# Designing a minibinder against a peptidase C39-like domain

The target is a peptidase C39-like domain-containing protein from Halomonas; the sequence shown may be a single domain of it. Its binding site combines loops with parts of helices and strands. The binder is a helical miniprotein of 83 residues. All structures and outcomes here are model predictions rather than experimental results.

Target sequence: MNVPYYAQWETPSMIKDFLSKDAAPSQDPNWENSGAPSPEAYEKWSGHICGMACLKMALAYYTGTTFSLFHILNLAIQYGAYKESSGNIAGMIYAPAVNMLQQEFNITSKVLAPIAIDDVQQQWNDSRLFIASVHPSIRQTDTSPPARGGHLVLVTNITSKEITFHNPSGSDPASQINVTLEHHDFNRFFAQRGILLTG

Starting binder: MSIKEIDEEELKKAAFSVNDPLERMYKIMEFVMERVAKRIKNPGDVELFEPQLERIAKEFGMEFFELLDYVEFFVEEYFRNNR

Here is the predicted structure of the unmutated complex.
């Protein structure tokens, strides 16, 4: 299972600085690769689109085609999986995203909520990917998360012992790519919901 | 702990001012997210609203855990930007 890694920001080595606000996403030298129409649009959306990065990785895996973050985002807005209203960005909304995956990409998926990770494992095979709702503190696995949810990661493998995932907002390679946790550690961050992709 | 609940009659009026079901869902989400974020002190306090969020989801034909997830996403962003 060699799922390619794509972050929600186009320069993964700068993510730490974006999270700490030591740099603005509009300063990302690679912002144009996202397909954003401007650095301002990139800055406005990029922190909200962990779901689009998960889909970018999943689509590359299933189809062999790499779609830009804003190509996927524009479709997501069209389908109602993202919306901007009154200065707020809402998304990713799962049911519209499932419909988008089927209609635009012929990829079957379903919302699992509530779900335990062991029950996702029971459905697991090498064609599965799972977009998991987790607390963003999962990038520092020795912490106690203060809350549930608030971030999306792409689970690429589940065994009886371990969960392996890509984190679109990981701050370094160890927290970005093929992060591997035992079930009980993953469960401390897992909000017991997400989207199972079946291909 | 006692936190002021969302005014469900005010929510109904806002939601039913819109005829399109998708726009109604967005209106409900926006109404809920803003009020929850302003009434809690910590992101974890969202759990105090879970019983009410479940009622709201049932009333409007929304999935409870999806509504909860949207609230949690907004709350994390709100507290990050308003420390």
């Amino acid at each position: 299972m060699n799922v390619p890694y794509y972050a929600q920001w186009e320069t993964p080595s700068m993510i730490k600085d974006f999270l700490s606000k030591d740099a603005a996403p509009s300063q990302d030298p690679n912002w144009e690769n996202s397909g954003a129409p401007s650095p301002e649009a990139y800055e406005k959306w990029s922190g909200h689109i962990c779901g689009m990065a998960c889909l970018k990785m999943a689509l590359a895996y299933y189809t062999g085609t790499t779609f830009s973050l804003f190509h996927i985002l524009n479709l997501a807005i069209q389908y109602g999986a993202y919306k901007e209203s009154s200065g707020n960005i809402a998304g990713m909304i799962y049911a519209p995203a499932v419909n988008m995956l089927q209609q635009e990409f012929n990829i079957t998926s379903k919302v699992l909520a509530p779900i335990a990770i062991d029950d996702v494992q029971q459905q697991w095979n090498d064609s599965r990917l799972f977009i998991a709702s987790v607390h963003p503190s999962i990038r520092q696995t020795d912490t106690s998360p203060p809350a549930r949810g608030g971030h999306l990661v792409l689970v690429t493998n589940i065994t009886s012992k371990e969960i392996t995932f890509h984190n679109p907002s990981g701050s370094d390679p160890a927290s970005q790519i093929n992060v591997t946790l035992e079930h009980h550690d993953f469960n401390r961050f897992f909000a017991q919901r997400g989207i199972l992709l079946t291909g | 702990m006692s936190i002021k609940e969302i005014d469900e009659e005010e929510l109904k009026k806002a939601a039913f001012s819109v005829n399109d079901p998708l726009e109604r869902m967005y209106k409900i989400m926006e109404f809920v997210m803003e009020r929850v974020a302003k009434r809690i002190k910590n992101p974890g306090d969202v759990e105090l609203f879970e019983p009410q969020l479940e009622r709201i989801a049932k009333e409007f034909g929304m999935e409870f855990f999806e509504l909860l997830d949207y609230v949690e996403f907004f709350v994390e962003e709100y507290f990050r930007n308003n420390r």

Every substitution is in the binder. Each variant is built on and compared with the current lead, initially the starting design.

## Contacts of helices 2, 3 and 4

Y26L+E66W+E77A is disfavored by the calculation. In the lead, Y26 on helix 2 hydrogen-bonds to the backbone of target G80 and packs against target K83 and I93. On helix 4, E66 meets target Y94 and E77 meets target H48. Leucine cannot supply the side-chain hydrogen bond, a possible cost, but the variant has no reliable pose to inspect.

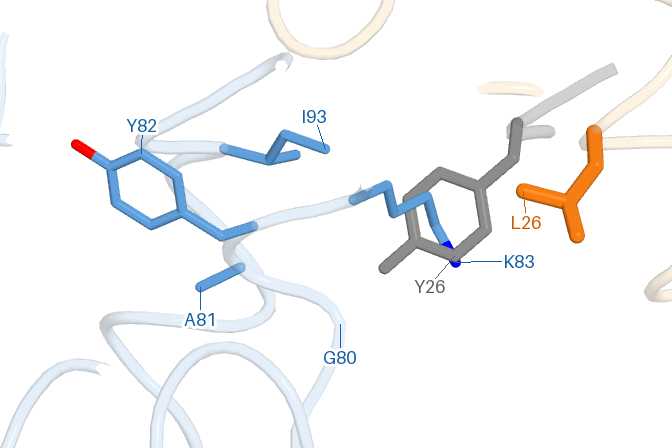
Y26L beside target G80, K83 and I93, with the old side chain gray, the new one orange and target residues blue. These views use one predicted model apiece and draw its polar contacts as dashes; a bond that most other predictions lack is treated as absent in the text.

The calculation strongly disfavors E50W+Y70V+F74T, and its placement is uncertain. Tryptophan removes the salt bridge from helix 3 to target R148. Valine probably cannot replace Y70, which packs on target M92 and I93 and hydrogen-bonds to the backbone of target Y94.

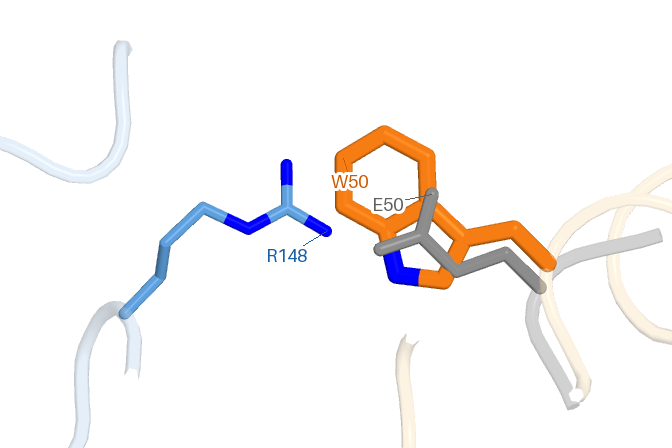
E50W, overlaid on the earlier pose, near target R148.

Y26N+E72R+E76S is also heavily disfavored, with no dependable pose. Besides losing the Y26 ring, it shortens E76, which hydrogen-bonds to target H135. It also reverses the charge of E72, the partner of target R193, plausibly causing repulsion.

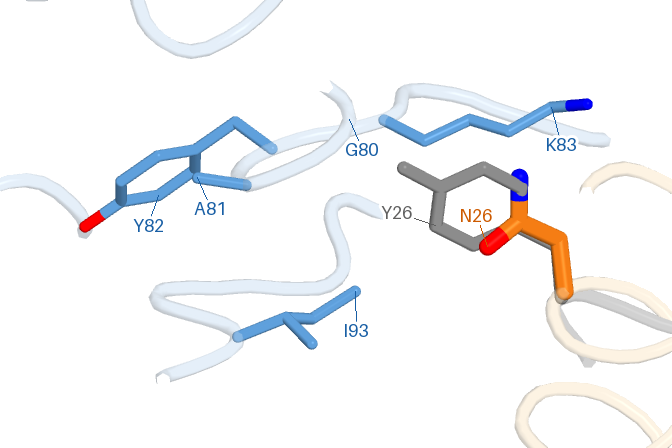
Y26N, overlaid on the earlier pose, near target G80, K83 and I93.

L22I+Y26F+E30D is disfavored. L22 and E30 only graze the target, while phenylalanine keeps the ring at 26 but lacks its hydroxyl. No pose is secure, though all three replacements of Y26 are consistent with a useful hydrogen bond to target G80.

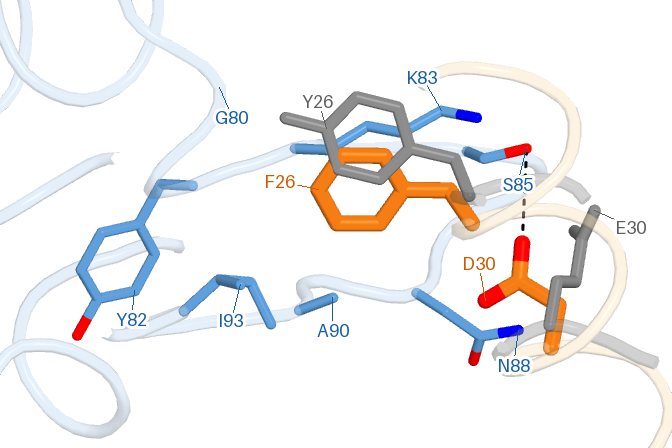
Y26F and E30D near target G80, K83, S85 and I93.

For L68E+D69K+E77D, the calculation is strongly unfavorable and leaves the pose unresolved. D69 hydrogen-bonds to target Y94 and S133 and forms a salt bridge with target R193. A long, positive lysine probably suits that neighborhood poorly.

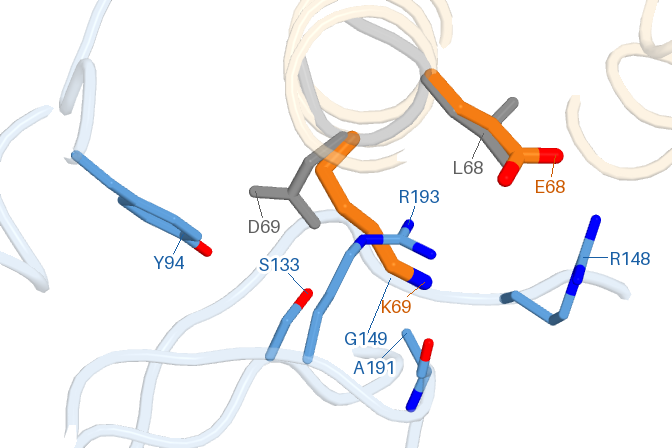
D69K and L68E, overlaid on the earlier pose, near target Y94, S133 and R193.

E50N+E66Y+R80K+R83E is disfavored by a wide margin and cannot be placed reliably. Binder R80 and R83 have little or no target contact. Likelier causes are the lost E50 salt bridge and another bulky ring at 66, beside target Y94.

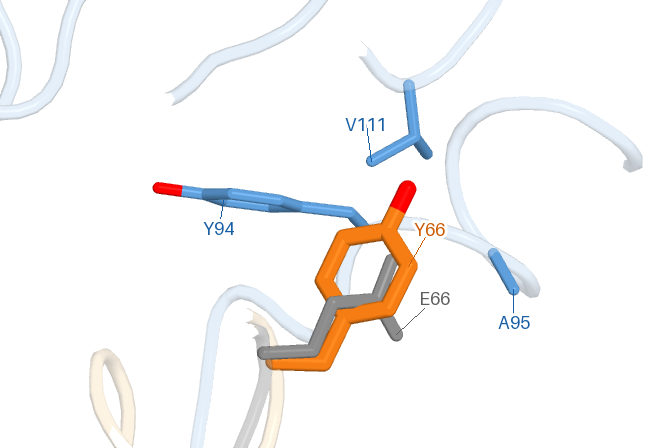
E66Y, overlaid on the earlier pose, near target Y94, A95 and V111.

## The surface around target Y94

L22I+F65Y+E66D+D69S is strongly favored by the calculation and becomes the current lead. The pose shifts. I22 packs on target Y79 and G80, and Y65 adds target R193 to its existing contacts with target A113 and P114. Where E66 only packed on target Y94, D66 hydrogen-bonds to the backbone of target Y94 and A95, suggesting that the shorter acid fits there. S69 trades the salt bridge with target R193 for a hydrogen bond.

Elsewhere, M25 gains contact with target P96 and E63 with target V111, while E23 loses its salt bridge to target K83. No single substitution can take the credit.

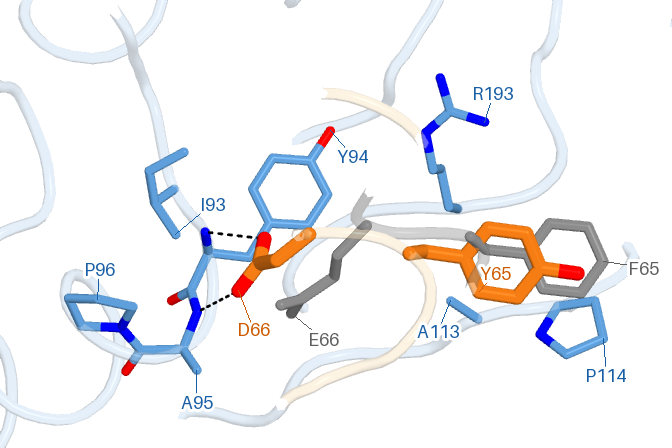
E66D and F65Y with target Y94, A95, A113, P114 and R193.

I22L+E63D+D66E+S69L is sharply disfavored and has no trustworthy pose. It reverses two of the preceding substitutions and removes the S69 hydroxyl. The extra methylene of glutamate may carry the carboxylate at 66 past its backbone partners.

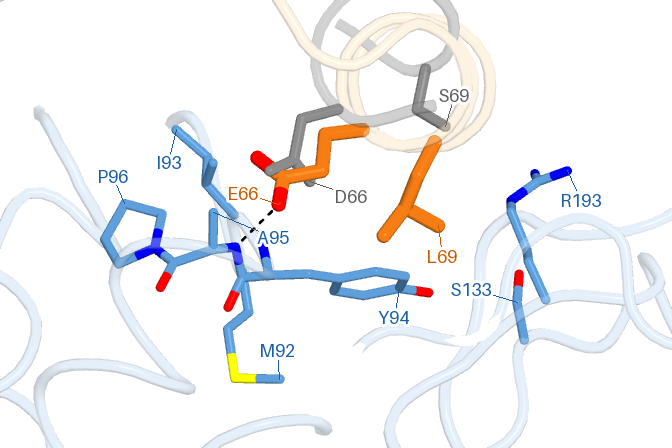
D66E and S69L near target Y94, A95 and R193.

The calculation weighs heavily against M25K+E30L+Y65E, again without a settled pose. M25 packs on target I93 and P96, and Y65 on target A113 and P114. Charged replacements probably match these nonpolar surfaces badly.

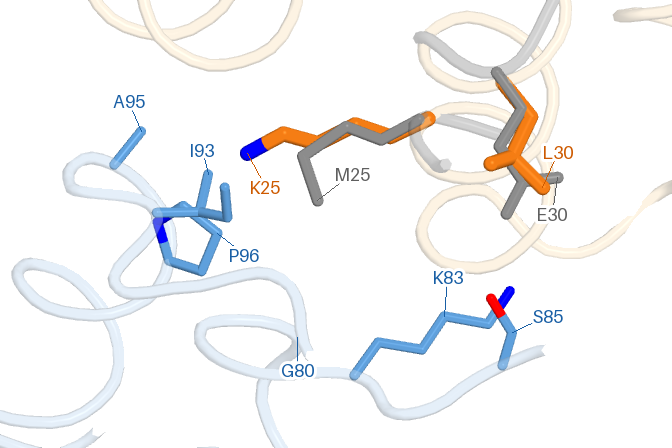
E30L and M25K, overlaid on the earlier pose, near target K83, S85, I93 and P96.

## Target I93 and the interface margins

D20N+M29F+E72M is favored and is carried forward as the current lead. M29 only brushed target I93, whereas F29 packs against it. Positions 20 and 72 make no steady contact before or after, so the new nonpolar packing is a plausible, though unisolated, explanation.

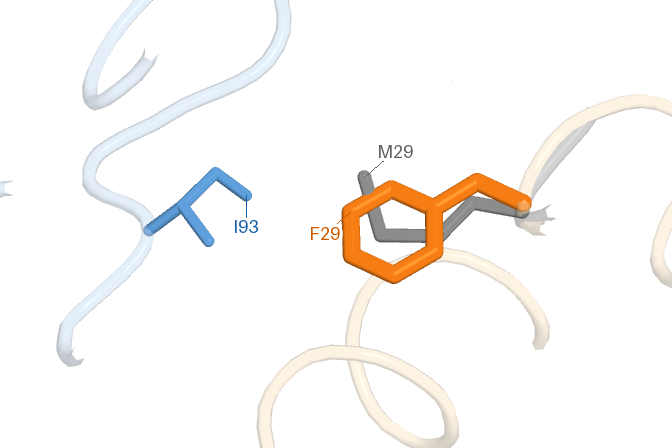
M29F beside target I93.

K13E+N19T+M72D is neither favored nor disfavored, and the lead is retained. None of these positions, old or new, holds a steady contact with the target, which fits the lack of change.

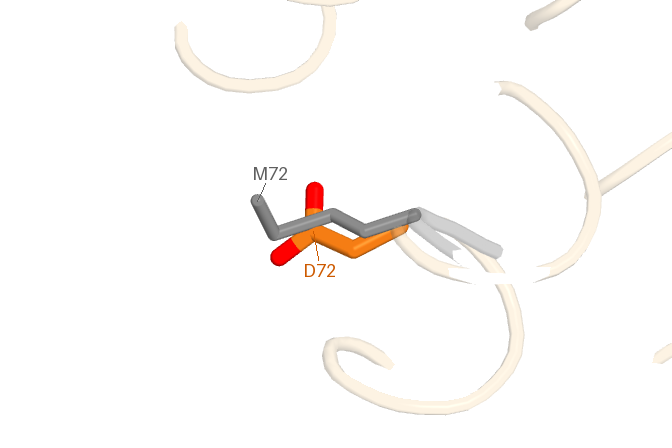
M72D, with no target residue close enough to be drawn.

I22L+E63G+Y65V is strongly disfavored, and its pose is doubtful. Glycine removes the side chain that meets target V111, and valine probably cannot cover target A113 and P114 as a ring does. The return to leucine at 22 may also contribute.

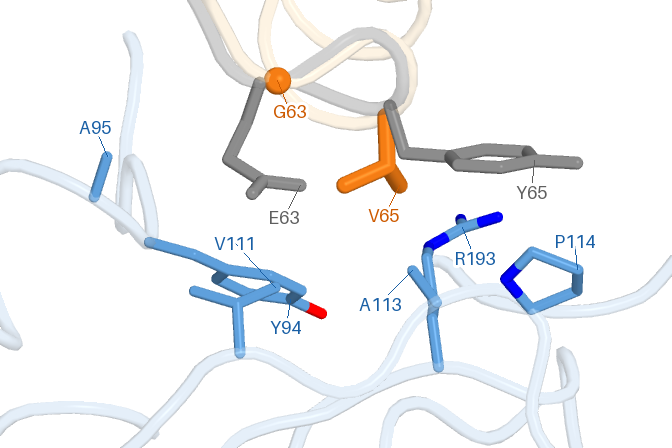
Y65V and E63G near target V111, A113, P114 and R193.

With M25L+F29I+S69W+F74Y, the calculation is again strongly unfavorable and gives no firm placement. The variant alters M25 and F29 at target I93, and F74 at target N88 and A90. Tryptophan at 69, like lysine and leucine earlier, may be too large for the space beside target R193.

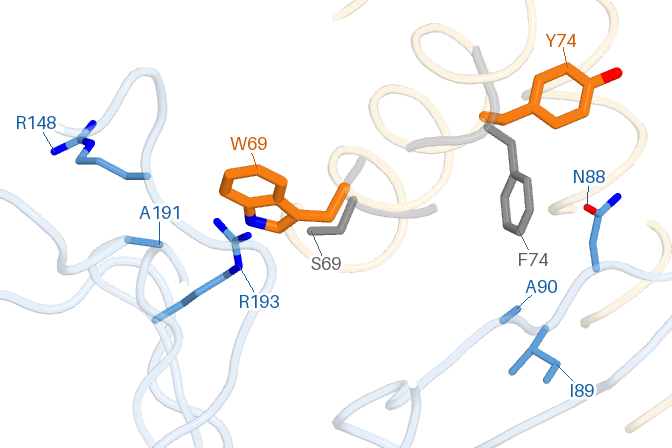
S69W and F74Y, overlaid on the earlier pose, near target N88, A90 and R193.

## The target R148 loop and neighboring contacts

The calculation favors E23D+M72D+F73N, which becomes the current lead. The pose shifts, and all three positions go from no steady contact to polar interactions. D23 forms a salt bridge with target K83, D72 pairs with target R148 and R193, and N73 hydrogen-bonds to the backbone of target G150. Because M72D appeared earlier in a neutral variant, its salt bridges seem to depend on the accompanying changes.

In addition, E30 now hydrogen-bonds to target S85, P43 packs on target A147, and E50 pairs with target R148. M25 and E63 lose their packing contacts.

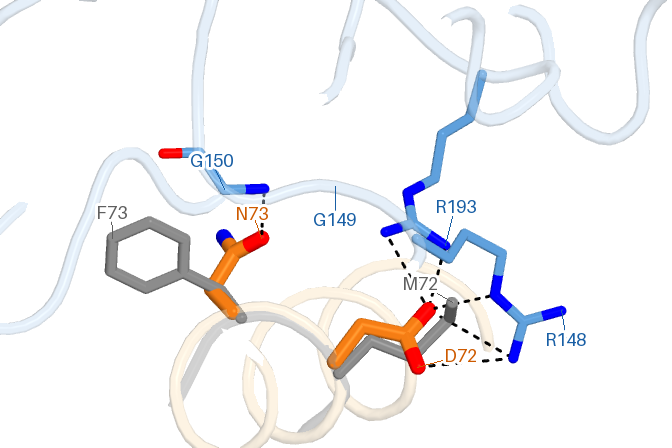
M72D and F73N near target R148, G150 and R193, with the old binder overlaid on the new pose.

F29W+P43L+E63N is strongly disfavored, with no reliable pose. Tryptophan may overfill the space at target I93, and leucine replaces the proline that meets target A147 at helix 3. E63 only grazes target A95, so it is a less likely cause.

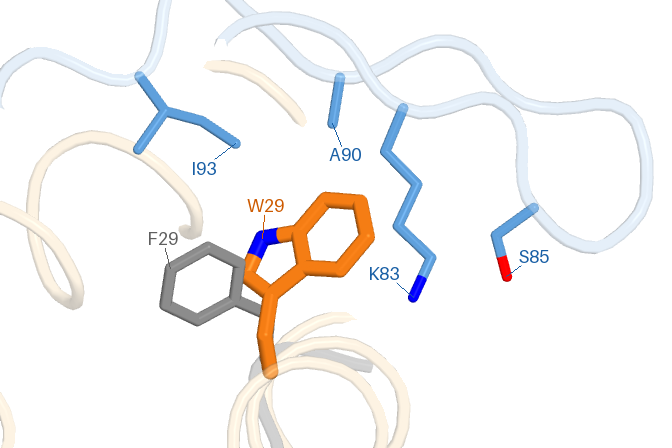
F29W near target K83, S85, A90 and I93.

## What the target wants from a binder

The best design overall is the lead produced by E23D+M72D+F73N. The calculation strongly favors it over the start and predicts its interface with confidence.

Final binder: MSIKEIDEEELKKAAFSVNNPIDRMYKIFEFVMERVAKRIKNPGDVELFEPQLERIAKEFGMEFYDLLSYVDNFVEEYFRNNR

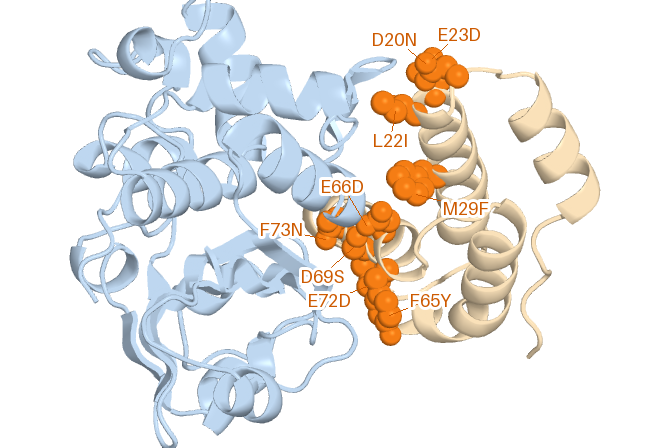
The final complex, with the target pale blue, the binder pale orange and side chains that differ from the start as orange spheres.

Since substitutions came in groups, preferences at single positions are inferences. On binder helix 2, the predictions favor isoleucine at 22 against target Y79 and G80, tyrosine at 26 to reach the target G80 backbone, and phenylalanine at 29 on target I93. Acids at 23 and 30 meet target K83 and S85.

On helix 4, they favor tyrosine at 65 over target A113 and P114, aspartate at 66 for the backbone of target Y94 and A95, and a small serine at 69. Binder Y70 rests on target A90, N73 bonds to target G150, and E76 to target H135. Acids at 47, 50 and 72 complement target R148, with D72 also reaching target R193.

The predictions argue against bulk at 66 or 69, positive charge facing the target arginines, loss of the rings at 26, 65 or 70, and loss of the Y26 hydroxyl. They favor nonpolar packing around target I93 and P114, bordered by polar side chains of the right length and charge.